Researcher: The target is a core-binding domain-containing protein from Oscillospiraceae, possibly one domain of a longer chain. Its sequence is: MEELFKEWLANHTTLSANSVYKYSRAIVSISNDMISEKVLSASLYTITSSGDLTPLIKEIYSNASFMQKDKRGNKMYSNALNHYYDFLKER
The binder is an antibody Fv, numbered straight along each chain as shown rather than by an antibody scheme. The starting heavy and light chains are: VH: EVKLVESGGGLVKLGGSLKLSCAASGFTFSDSAMSWVRQTPEKRLELVAAINYDGSKKYYPDTVKGLFTISRDNAKNTLYLQMSRLKSEDTALYYCTRSDIDDDDPSMIGYWGQGTSVTVSS VL: DIVLTQSTSSLSASLGDRVTITCRASQDILISLSWYQQRPDGTVKLLIYYVDELYSGVPSRFSGSGSGTDYSLTITNLEQEDIATYFCQQRNSYGLFTFGGGTKLEIK

Co-folded model of the target and the binder:
């Protein structure tokens, strides 16, 4: 899913190559953190539908550690989730 | 100081064509995604077109896809909108717009031009 | 596409009041909501981005909140210069964005 997401970002958005890399890797960072916190059981890249992603995003936003990290990152992680949601809606 | 100055608006007949220009200054134009936003007589704000920093990606809502073309000349710091097959629904004030929050994302628009008026008549 | 509904098209308030303007999305949006002010002279300014981030130079009496489908702009200590029309906006990854229909704020 990561390579498909990177390709989609590069071809269908206004994002620079640097931002494409940042957002695709941010999904990995979120996944690892949320697995460690036992919010997720597997990487978000295993989620293939926007309908399955929505409840997971809500759980992630309930996590204080995530919200703090996201605020420090100027909402980069929330933006990455937003892009991944849009990517899954297009599939 | 950031300045965006639109020109090229006017009265045009149904089915006609018009090219709008936006002269940009006060920022590194070639780093920024840009857009055209219009305000209709009913005061609705509508995206018309968006373009990334080097012009390799262009995006249009379905209402103008195939009819309007956004382009840029980074050597001249100028944004363009070519409009074709104009309809009465295209009557609006057209703004050149730039985001200063994220150079890659034209949606968080910190800078608006004054607008150039386009009137489509029968 | 996501439709944004500002159910109140016009609102009257007194100087010094607290005013809340609402925006409802046709489906969940995440952080991709902004608020704009259009003054009577036609000038448009960004107020809030990412739901609750105050744009540079915007007075702290403006604030944004919301999640899911329901979003709000709050203005406290209303001033004469706040006479304007207020628009919400959402964006997607394609660089496409849409606006609400606007809420005109008048001082009585």
């Amino acid at each position: 899913m990561e390579e498909l997401f990177k390709e989609w970002l590069a071809n269908h958005t206004t994002l620079s190559a640097n931002s494409v890399y940042k957002y695709s890797r941010a999904i990995v960072s979120i996944s690892n953190d949320m697995i460690s916190e036992k919010v997720l059981s597997a990487s978000l890249y295993t989620i293939t539908s926007s309908g399955d992603l929505t409840p997971l995003i809500k759980e992630i936003y309930s996590n204080a550690s995530f919200m703090q990290k996201d605020k420090r990152g100027n909402k980069m992680y929330s933006n990455a989730l937003n892009h991944y949601y849009d990517f899954l809606k297009e599939r | 100081e950031v300045k965006l100055v639109e020109s090229g608006g006017g009265l045009v007949k149904l089915g006609g064509s018009l090219k709008l220009s936006c002269a940009a200054s006060g920022f590194t134009f070639s780093d920024s995604a840009m857009s055209w936003v219009r305000q209709t007589p009913e005061k609705r704000l509508e995206l018309v077109a968006a373009i990334n920093y080097d012009g390799s990606k262009k995006y249009y809502p379905d209402t103008v896809k195939g009819l309007f073309t956004i382009s840029r000349d980074n050597a001249k710091n100028t944004l363009y909108l070519q409009m074709s097959r104009l309809k009465s629904e295209d009557t609006a004030l057209y703004y050149c717009t730039r985001s200063d929050i994220d150079d890659d994302d034209p949606s968080m628009i910190g800078y608006w031009g004054q607008g150039t008026s386009v009137t489509v008549s029968s | 596409d996501i439709v944004l509904t500002q159910s109140t098209s016009s609102l009257s308030a007194s100087l010094g009041d607290r005013v809340t303007i609402t925006c409802r999305a046709s489906q969940d949006i995440l952080i991709s909501l902004s608020w704009y002010q259009q003054r009577p002279d036609g000038t448009v300014k960004l107020l809030i981005y990412y739901v609750d981030e105050l744009y540079s130079g915007v007075p702290s009496r403006f604030s944004g909140s919301g999640s899911g489908t329901d979003y709000s702009l709050t203005i406290t200590n209303l001033e004469q210069e706040d006479i304007a029309t207020y628009f919400c906006q959402q964006r997607n990854s394609y660089g496409l964005f849409t606006f609400g229909g606007g809420t005109k704020l008048e001082i009585k």
How does this design sit on the target?

Modeller: Mostly across helices, with the heavy chain over the loop at target residues 13 to 16. Heavy Asp104 is the busiest residue there: its backbone hydrogen-bonds to target Thr14, and its side chain to target Ser16 and Ser19. Heavy Tyr59 lies against target Thr13 and Thr14. On the light chain, Leu30 rests on target Ile57 and Asn82, Ile31 on target Ser78 and Asn79, and Asp52 and Glu53 form salt bridges with target Lys75. Light Arg91 hydrogen-bonds to target Asn79, Ser93 to target His83 and Asp86, and Tyr94 to target Glu90. Every structure, gain and loss we discuss is calculated, not measured at the bench.

Researcher: Start with the light-chain mutant Ser93Asn/Tyr94Asn. What happens?

Modeller: It is predicted to destabilize the complex, so the parent sequence stays. In the parent, light Ser93 nestles against target Trp8 and Asp86 and hydrogen-bonds to His83 and Asp86, while light Tyr94 covers target Trp8, His12 and Glu90. With both swaps, the model settles on no reliable arrangement. Asparagine is larger than serine, which may be awkward where light Ser93 sits so close to the target, but the pair can't be separated here.

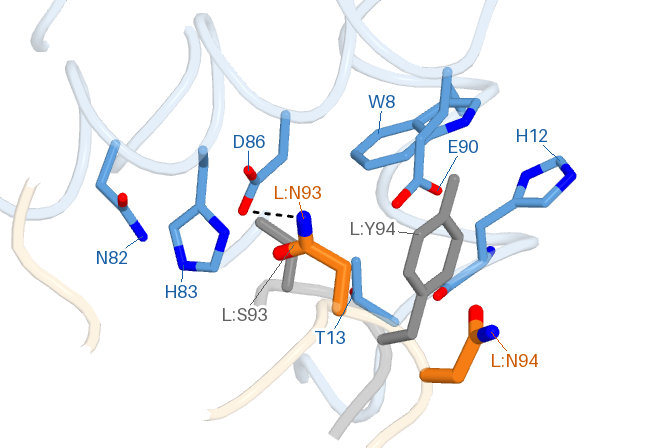
Light Ser93Asn/Tyr94Asn (old side chains gray, new ones orange) beside target Trp8, His12, Thr13, Asn82, His83, Asp86 and Glu90 (blue). Here and below, any dashes link polar atoms that lie close in one sampled model; some don't hold up in repeat predictions, and the text doesn't count them.

Researcher: Next, heavy Lys57Arg together with light Leu30Gly?

Modeller: The model predicts a large loss, and the parent sequence is unchanged. Heavy Lys57 only grazes target Ala10 and Thr13 beforehand, whereas light Leu30 rests on target Ile57 and Asn82. Afterwards neither position has a dependable pose. Glycine has no side chain to cover target Ile57, so the light-chain swap is a plausible culprit, though this mutant alone doesn't prove it.

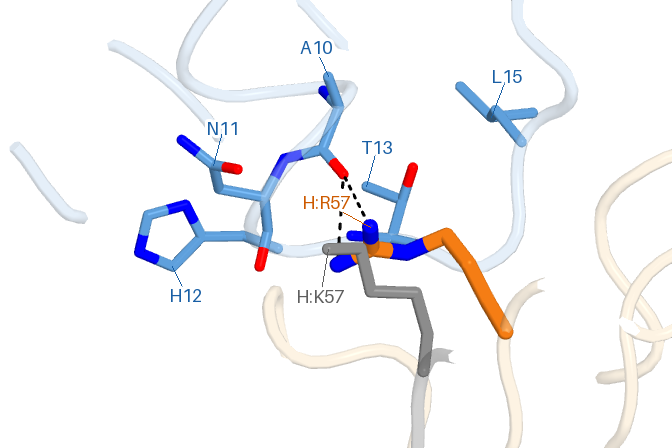
Heavy Lys57Arg near target Ala10, Asn11, His12, Thr13 and Leu15.

Researcher: What if heavy Lys57Arg is paired with light Tyr94Asn instead?

Modeller: This mutant is predicted to stabilize the complex by a wide margin, and it becomes the parent sequence. Heavy Arg57 now hydrogen-bonds to target Asn11 and lies against it, where lysine made only glancing contact. Light Asn94 gives up tyrosine's broad contact with target Trp8, His12 and Glu90, keeping just a light touch near His12, Thr13 and Glu90. Elsewhere, heavy Pro106 meets target Thr14, light Ser32 hydrogen-bonds to target Asn82, and light Asn92 to target Glu90. Arginine can form more hydrogen bonds than lysine, which may help at position 57, but the gain belongs to the pair.

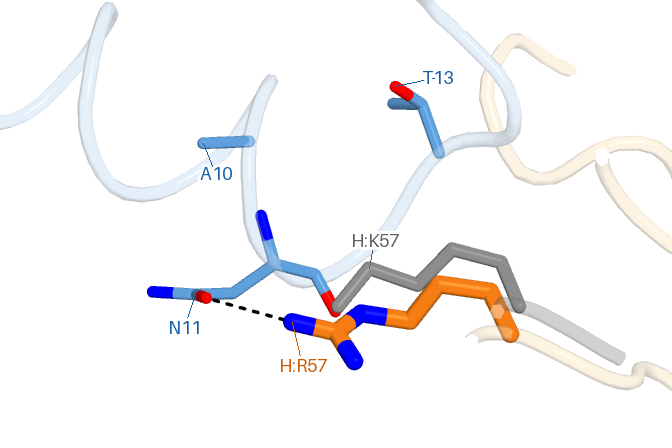
Heavy Lys57Arg with target Ala10, Asn11 and Thr13.

Researcher: On that parent, heavy Asp104Glu keeps the negative charge. Does the complex tolerate it?

Modeller: No; a large loss is predicted, and the swap is dropped. Heavy Asp104 touches target Leu15 and Ser16, and its side chain hydrogen-bonds to Ser16 and Ser19. With glutamate the model can't place the residue with confidence. Since the charge is the same, the likely problem is the longer side chain in a closely fitted spot.

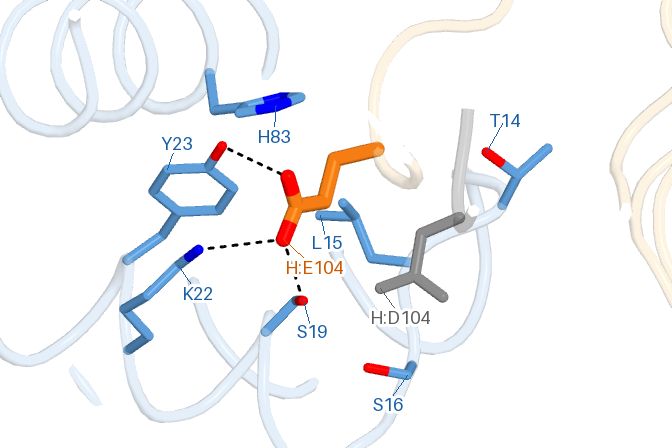
Heavy Asp104Glu with target Thr14, Leu15, Ser16, Ser19, Lys22, Tyr23 and His83.

Researcher: Light Tyr50Phe removes a single hydroxyl. What does that do?

Modeller: A plain gain is predicted, and light Phe50 joins the parent sequence. Light Tyr50 lies against target Lys75 and Asn79 and hydrogen-bonds to Asn79. Phenylalanine loses that hydrogen bond but keeps the contact with both residues, as well as the bond from its own backbone to Lys75. The ring seems to matter more here than the hydroxyl, perhaps because burying a polar group has a cost that one hydrogen bond doesn't repay.

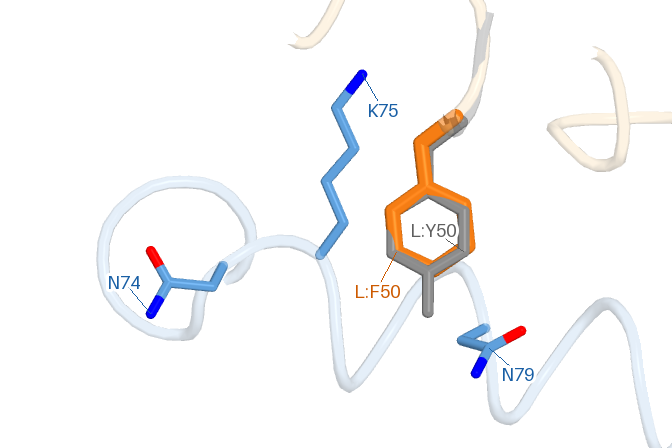
Light Tyr50Phe with target Asn74, Lys75 and Asn79.

Researcher: Now light Asn92Gly/Ser93Asn?

Modeller: Predicted to destabilize the complex, so neither swap is kept. Light Asn92 loses its hydrogen bond to target Glu90, and glycine finds no lasting contact in its place. Light Asn93 reaches target Glu90 instead, but gives up the serine's hydrogen bonds to target His83 and Asp86. One new bond appears to be poor payment for those lost, although the two swaps share the blame.

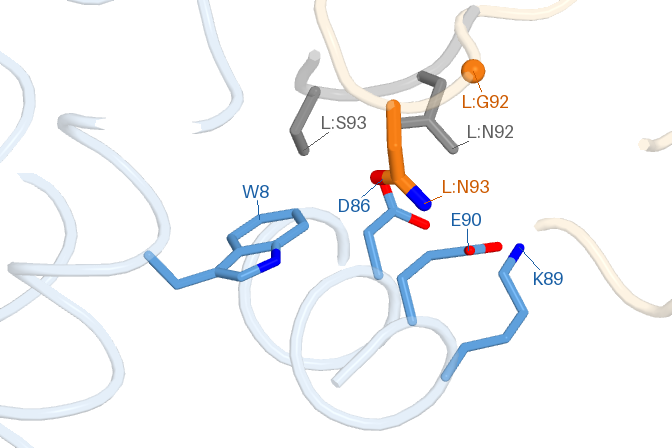
Light Ser93Asn/Asn92Gly, the old binder laid onto the new pose, with target Trp8, Asp86, Lys89 and Glu90.

Researcher: And heavy Asp104Gly with light Ser32Asp?

Modeller: The predicted loss is large, and the parent sequence holds. Before the change, heavy Asp104 grips target Ser16 and Ser19, and light Ser32 hydrogen-bonds to target Asn82. Afterwards neither site is placed reliably. Glycine has no side chain with which to hold the two serines, which could explain much of the damage, but the light-chain swap may contribute.

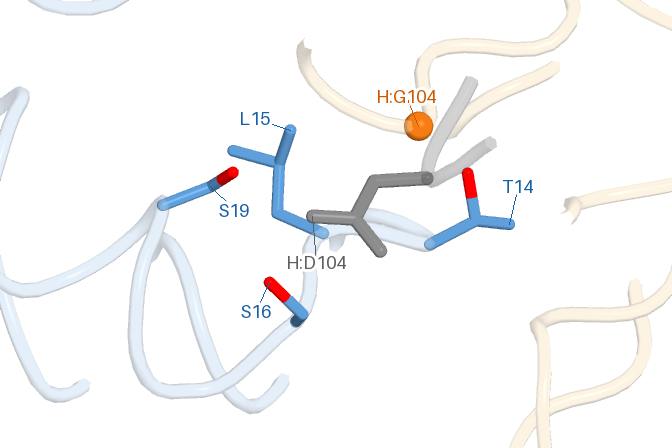
Heavy Asp104Gly with target Thr14, Leu15, Ser16 and Ser19.

Researcher: Light Leu30Ile, by itself, is about as mild as a swap gets. How does it fare?

Modeller: Badly: the model puts it far below the parent sequence, so leucine stays. Light Ile30 still lies against target Asn82 and Tyr85 but loses Ile57. The disturbance spreads, too. Heavy Arg57 loses its hydrogen bond to target Asn11, light Asp28 its backbone bond to target Tyr85, and light Ile31 its contact with target Asn79; a new bond from light Ser93 to target Glu90 doesn't compensate. The two side chains are equally greasy and similar in size, so their different branching is the likelier cause.

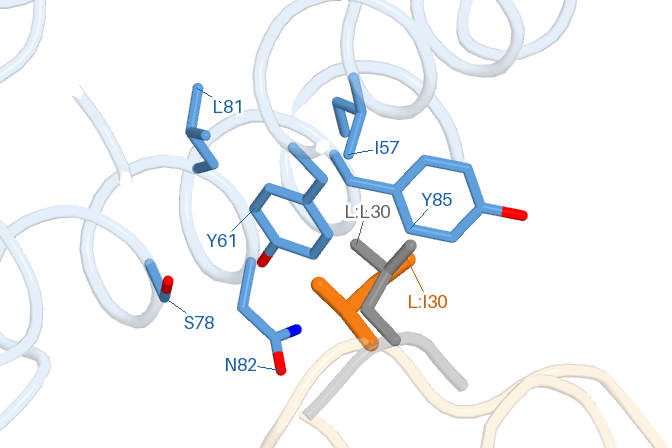
Light Leu30Ile with target Ile57, Tyr61, Ser78, Leu81, Asn82 and Tyr85.

Researcher: What about heavy Arg57Thr/Asp102Asn?

Modeller: Another large loss is predicted, and both swaps are discarded. In the parent sequence, the heavy Arg57 side chain hydrogen-bonds to the backbone of target Ala10 and Asn11 and to the Asn11 side chain. Heavy Asp102 merely brushes target Tyr23. The mutant has no trustworthy pose at either position. Threonine is much shorter than arginine and probably can't reach the same partners, though the second swap leaves some doubt.

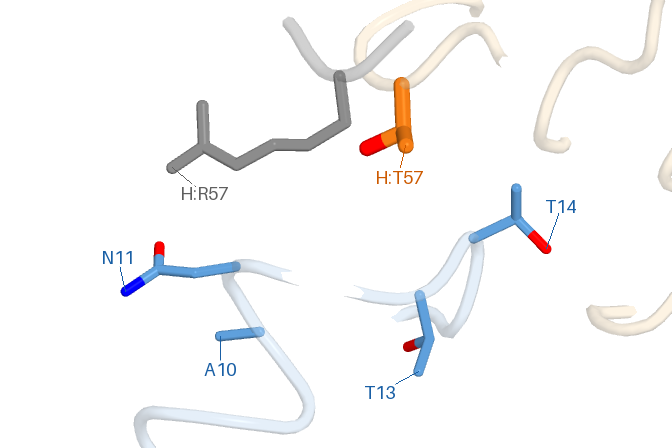
Heavy Arg57Thr with target Ala10, Asn11, Thr13 and Thr14.

Researcher: Then heavy Asp105Glu with light Ser93Leu?

Modeller: It is predicted to destabilize the complex strongly, despite some attractive new contacts; the parent sequence remains. Heavy Glu105 goes from grazing target Thr14 to touching Leu15 and hydrogen-bonding to target Tyr23, Asn79 and His83. Light Leu93, however, loses the hydrogen bonds to target His83 and Asp86 and the contact with Trp8. Heavy Asp104 also loses its contact with target Ser16. A greasy leucine side chain can't hydrogen-bond to target Asp86, a likely part of the cost.

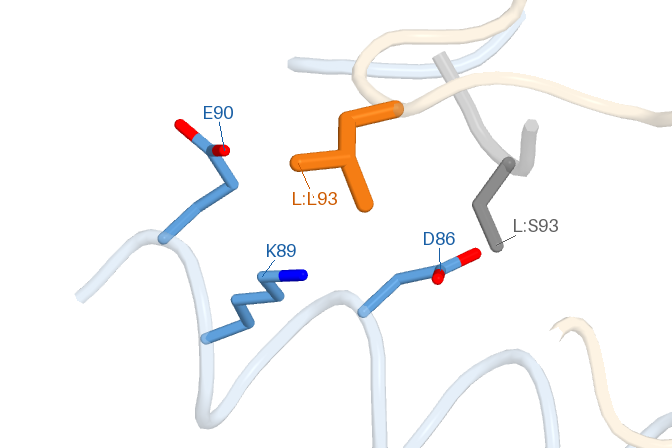
Light Ser93Leu, the old binder laid onto the new pose, with target Asp86, Lys89 and Glu90.

Researcher: Light Asp28Glu, alone?

Modeller: A large loss is predicted, so aspartate stays in the parent sequence. The backbone of light Asp28 hydrogen-bonds to target Tyr85. Light Glu28 loses that bond and only skims target Thr54, Tyr85 and Lys89. Both residues are acids, so charge doesn't explain the result; the extra length may shift the loop.

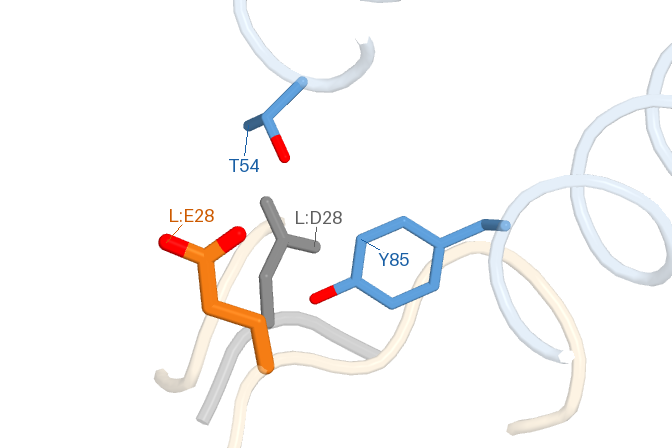
Light Asp28Glu with target Thr54 and Tyr85.

Researcher: Light Arg91Lys/Asn94Asp?

Modeller: The prediction is again a large loss, and the parent sequence carries on. Light Arg91 hydrogen-bonds to target Asn79, while light Asn94 lies loosely near target His12, Thr13 and Glu90. Neither replacement gets a reliable position. Aspartate brings a negative charge close to target Glu90, so repulsion is a reasonable suspicion, but the loss of arginine could matter as much.

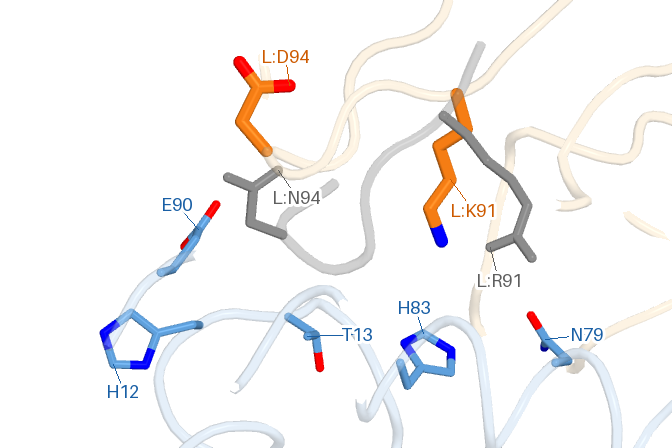
Light Arg91Lys/Asn94Asp with target His12, Thr13, Asn79, His83 and Glu90.

Researcher: Two large aromatics next: light Asp52Trp/Ser93Tyr?

Modeller: Predicted to destabilize the complex heavily; neither is kept. Light Asp52 loses its salt bridge, and the tryptophan only grazes target Lys75. Light Tyr93 spreads over target Trp8, His12, Asp86 and Glu90 but drops the serine's hydrogen bonds to His83 and Asp86. On the heavy chain, Arg57 comes away from target Asn11 and Asn52 from target Thr14. Uncharged tryptophan can't replace aspartate's attraction to Lys75, which is probably one cause among several.

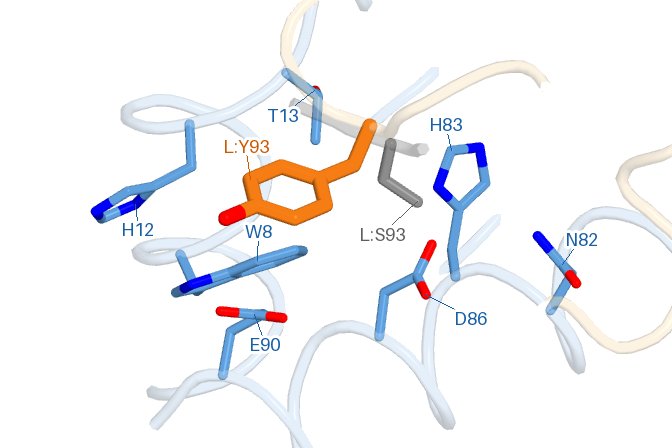
Light Ser93Tyr with target Trp8, His12, Thr13, Asn82, His83, Asp86 and Glu90.

Researcher: Light Ile31Ala trims one side chain. What follows?

Modeller: A large predicted loss, leaving the parent sequence as it is. Light Ile31 fits against target Ser78, Asn79 and Asn82, with a backbone hydrogen bond to Asn82. Alanine merely grazes target Tyr61. Light Leu30 and Ser32 both lose their contacts with target Asn82, and new salt bridges from light Asp28 to target Lys58 and light Glu53 to target Lys71 don't make up for it. Alanine is probably just too small to fill the space.

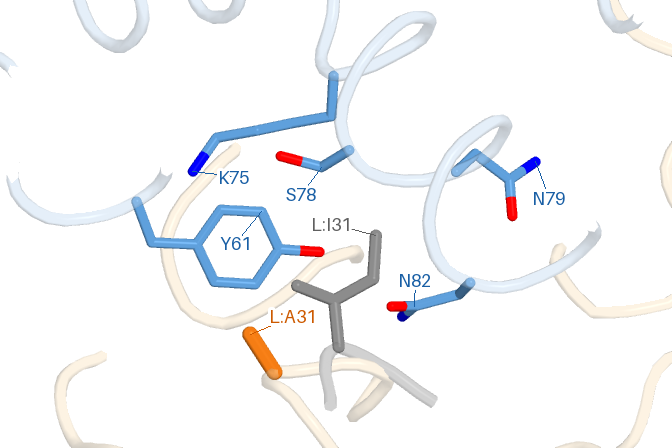
Light Ile31Ala with target Tyr61, Lys75, Ser78, Asn79 and Asn82.

Researcher: Heavy Asn52Leu with light Phe50Tyr, which puts the original tyrosine back?

Modeller: The model predicts a large loss, and both swaps are rejected. Heavy Asn52 lies against target Thr14, and light Phe50 against target Lys75 and Asn79. Neither new residue is placed with confidence. Returning the hydroxyl reverses an earlier gain, but that gain was smaller than this loss, so heavy Leu52 may well contribute. Without a pose, the contacts can't settle it.

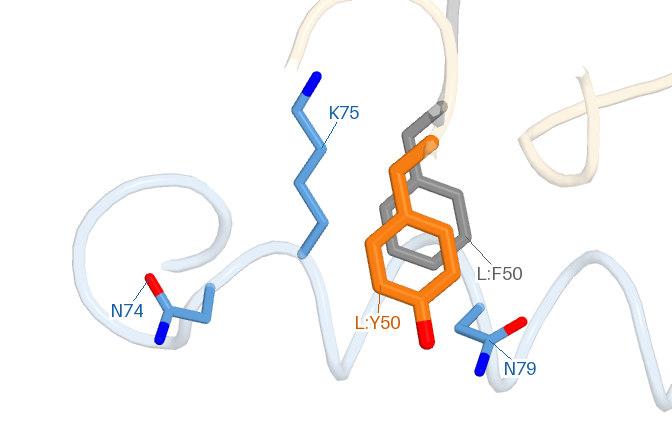
Light Phe50Tyr with target Asn74, Lys75 and Asn79.

Researcher: Light Asp28Glu and Leu30Ile each fail alone. What about the two together?

Modeller: Together they are predicted to stabilize the complex, a plain gain, and the double mutant becomes the parent sequence. Light Glu28 now rests on target Thr54, though the old backbone bond to Tyr85 is still missing. Light Ile30 touches target Ile57, Leu81, Asn82 and Tyr85, and its backbone hydrogen-bonds to target Tyr61. Light Ile31 adds contact with target Lys75. The two side chains seem to fit only as a pair, perhaps because each changes the space left for the other.

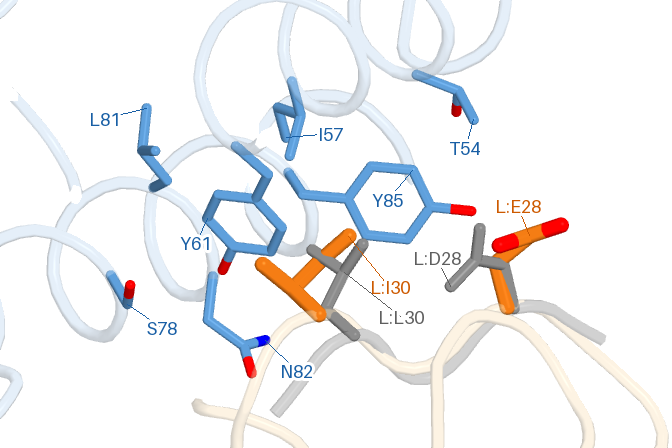
Light Leu30Ile/Asp28Glu with target Thr54, Ile57, Tyr61, Ser78, Leu81, Asn82 and Tyr85.

Researcher: So which design stands as the overall best?

Modeller: This last one, with heavy Arg57 and light Glu28, Ile30, Phe50 and Asn94. It is predicted to be far better than the starting design, with a confident modelled interface. Its sequence is: VH: EVKLVESGGGLVKLGGSLKLSCAASGFTFSDSAMSWVRQTPEKRLELVAAINYDGSRKYYPDTVKGLFTISRDNAKNTLYLQMSRLKSEDTALYYCTRSDIDDDDPSMIGYWGQGTSVTVSS VL: DIVLTQSTSSLSASLGDRVTITCRASQEIIISLSWYQQRPDGTVKLLIYFVDELYSGVPSRFSGSGSGTDYSLTITNLEQEDIATYFCQQRNSNGLFTFGGGTKLEIK

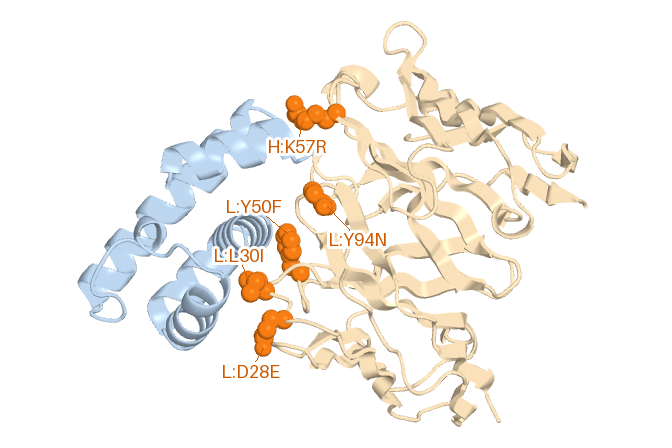
The whole final complex, with the target pale blue, the binder pale orange, and the side chains that differ from the start as orange spheres.

Researcher: What, then, does this target want from a binder?

Modeller: On the heavy chain, the predictions favor a short acid at position 104 to hold target Ser16 and Ser19; glutamate fails alone, and glycine fails in a pair. They favor a long, hydrogen-bonding arginine at 57 for target Ala10, Asn11 and Thr13, though its benefit is never isolated. Heavy Tyr59, never varied, supports the same loop.

On the light chain, greasy side chains suit positions 30 and 31, over target Ile57 and Asn82. Alanine is too little at 31, and isoleucine at 30 works only alongside glutamate at 28, so those two are best designed together. An aromatic ring without a hydroxyl suits 50, beside target Lys75 and Asn79. Acids at 52 and 53 match the positive charge of Lys75.

Position 93 favors small, polar serine for target His83 and Asp86: asparagine, leucine and tyrosine all appear in losing mutants, though always with another swap. Asparagine is acceptable at 94, while an acid near target Glu90 looks risky. Above all, the predictions favor avoiding extra bulk where the fit is already close, and not trusting new contacts that cost established ones.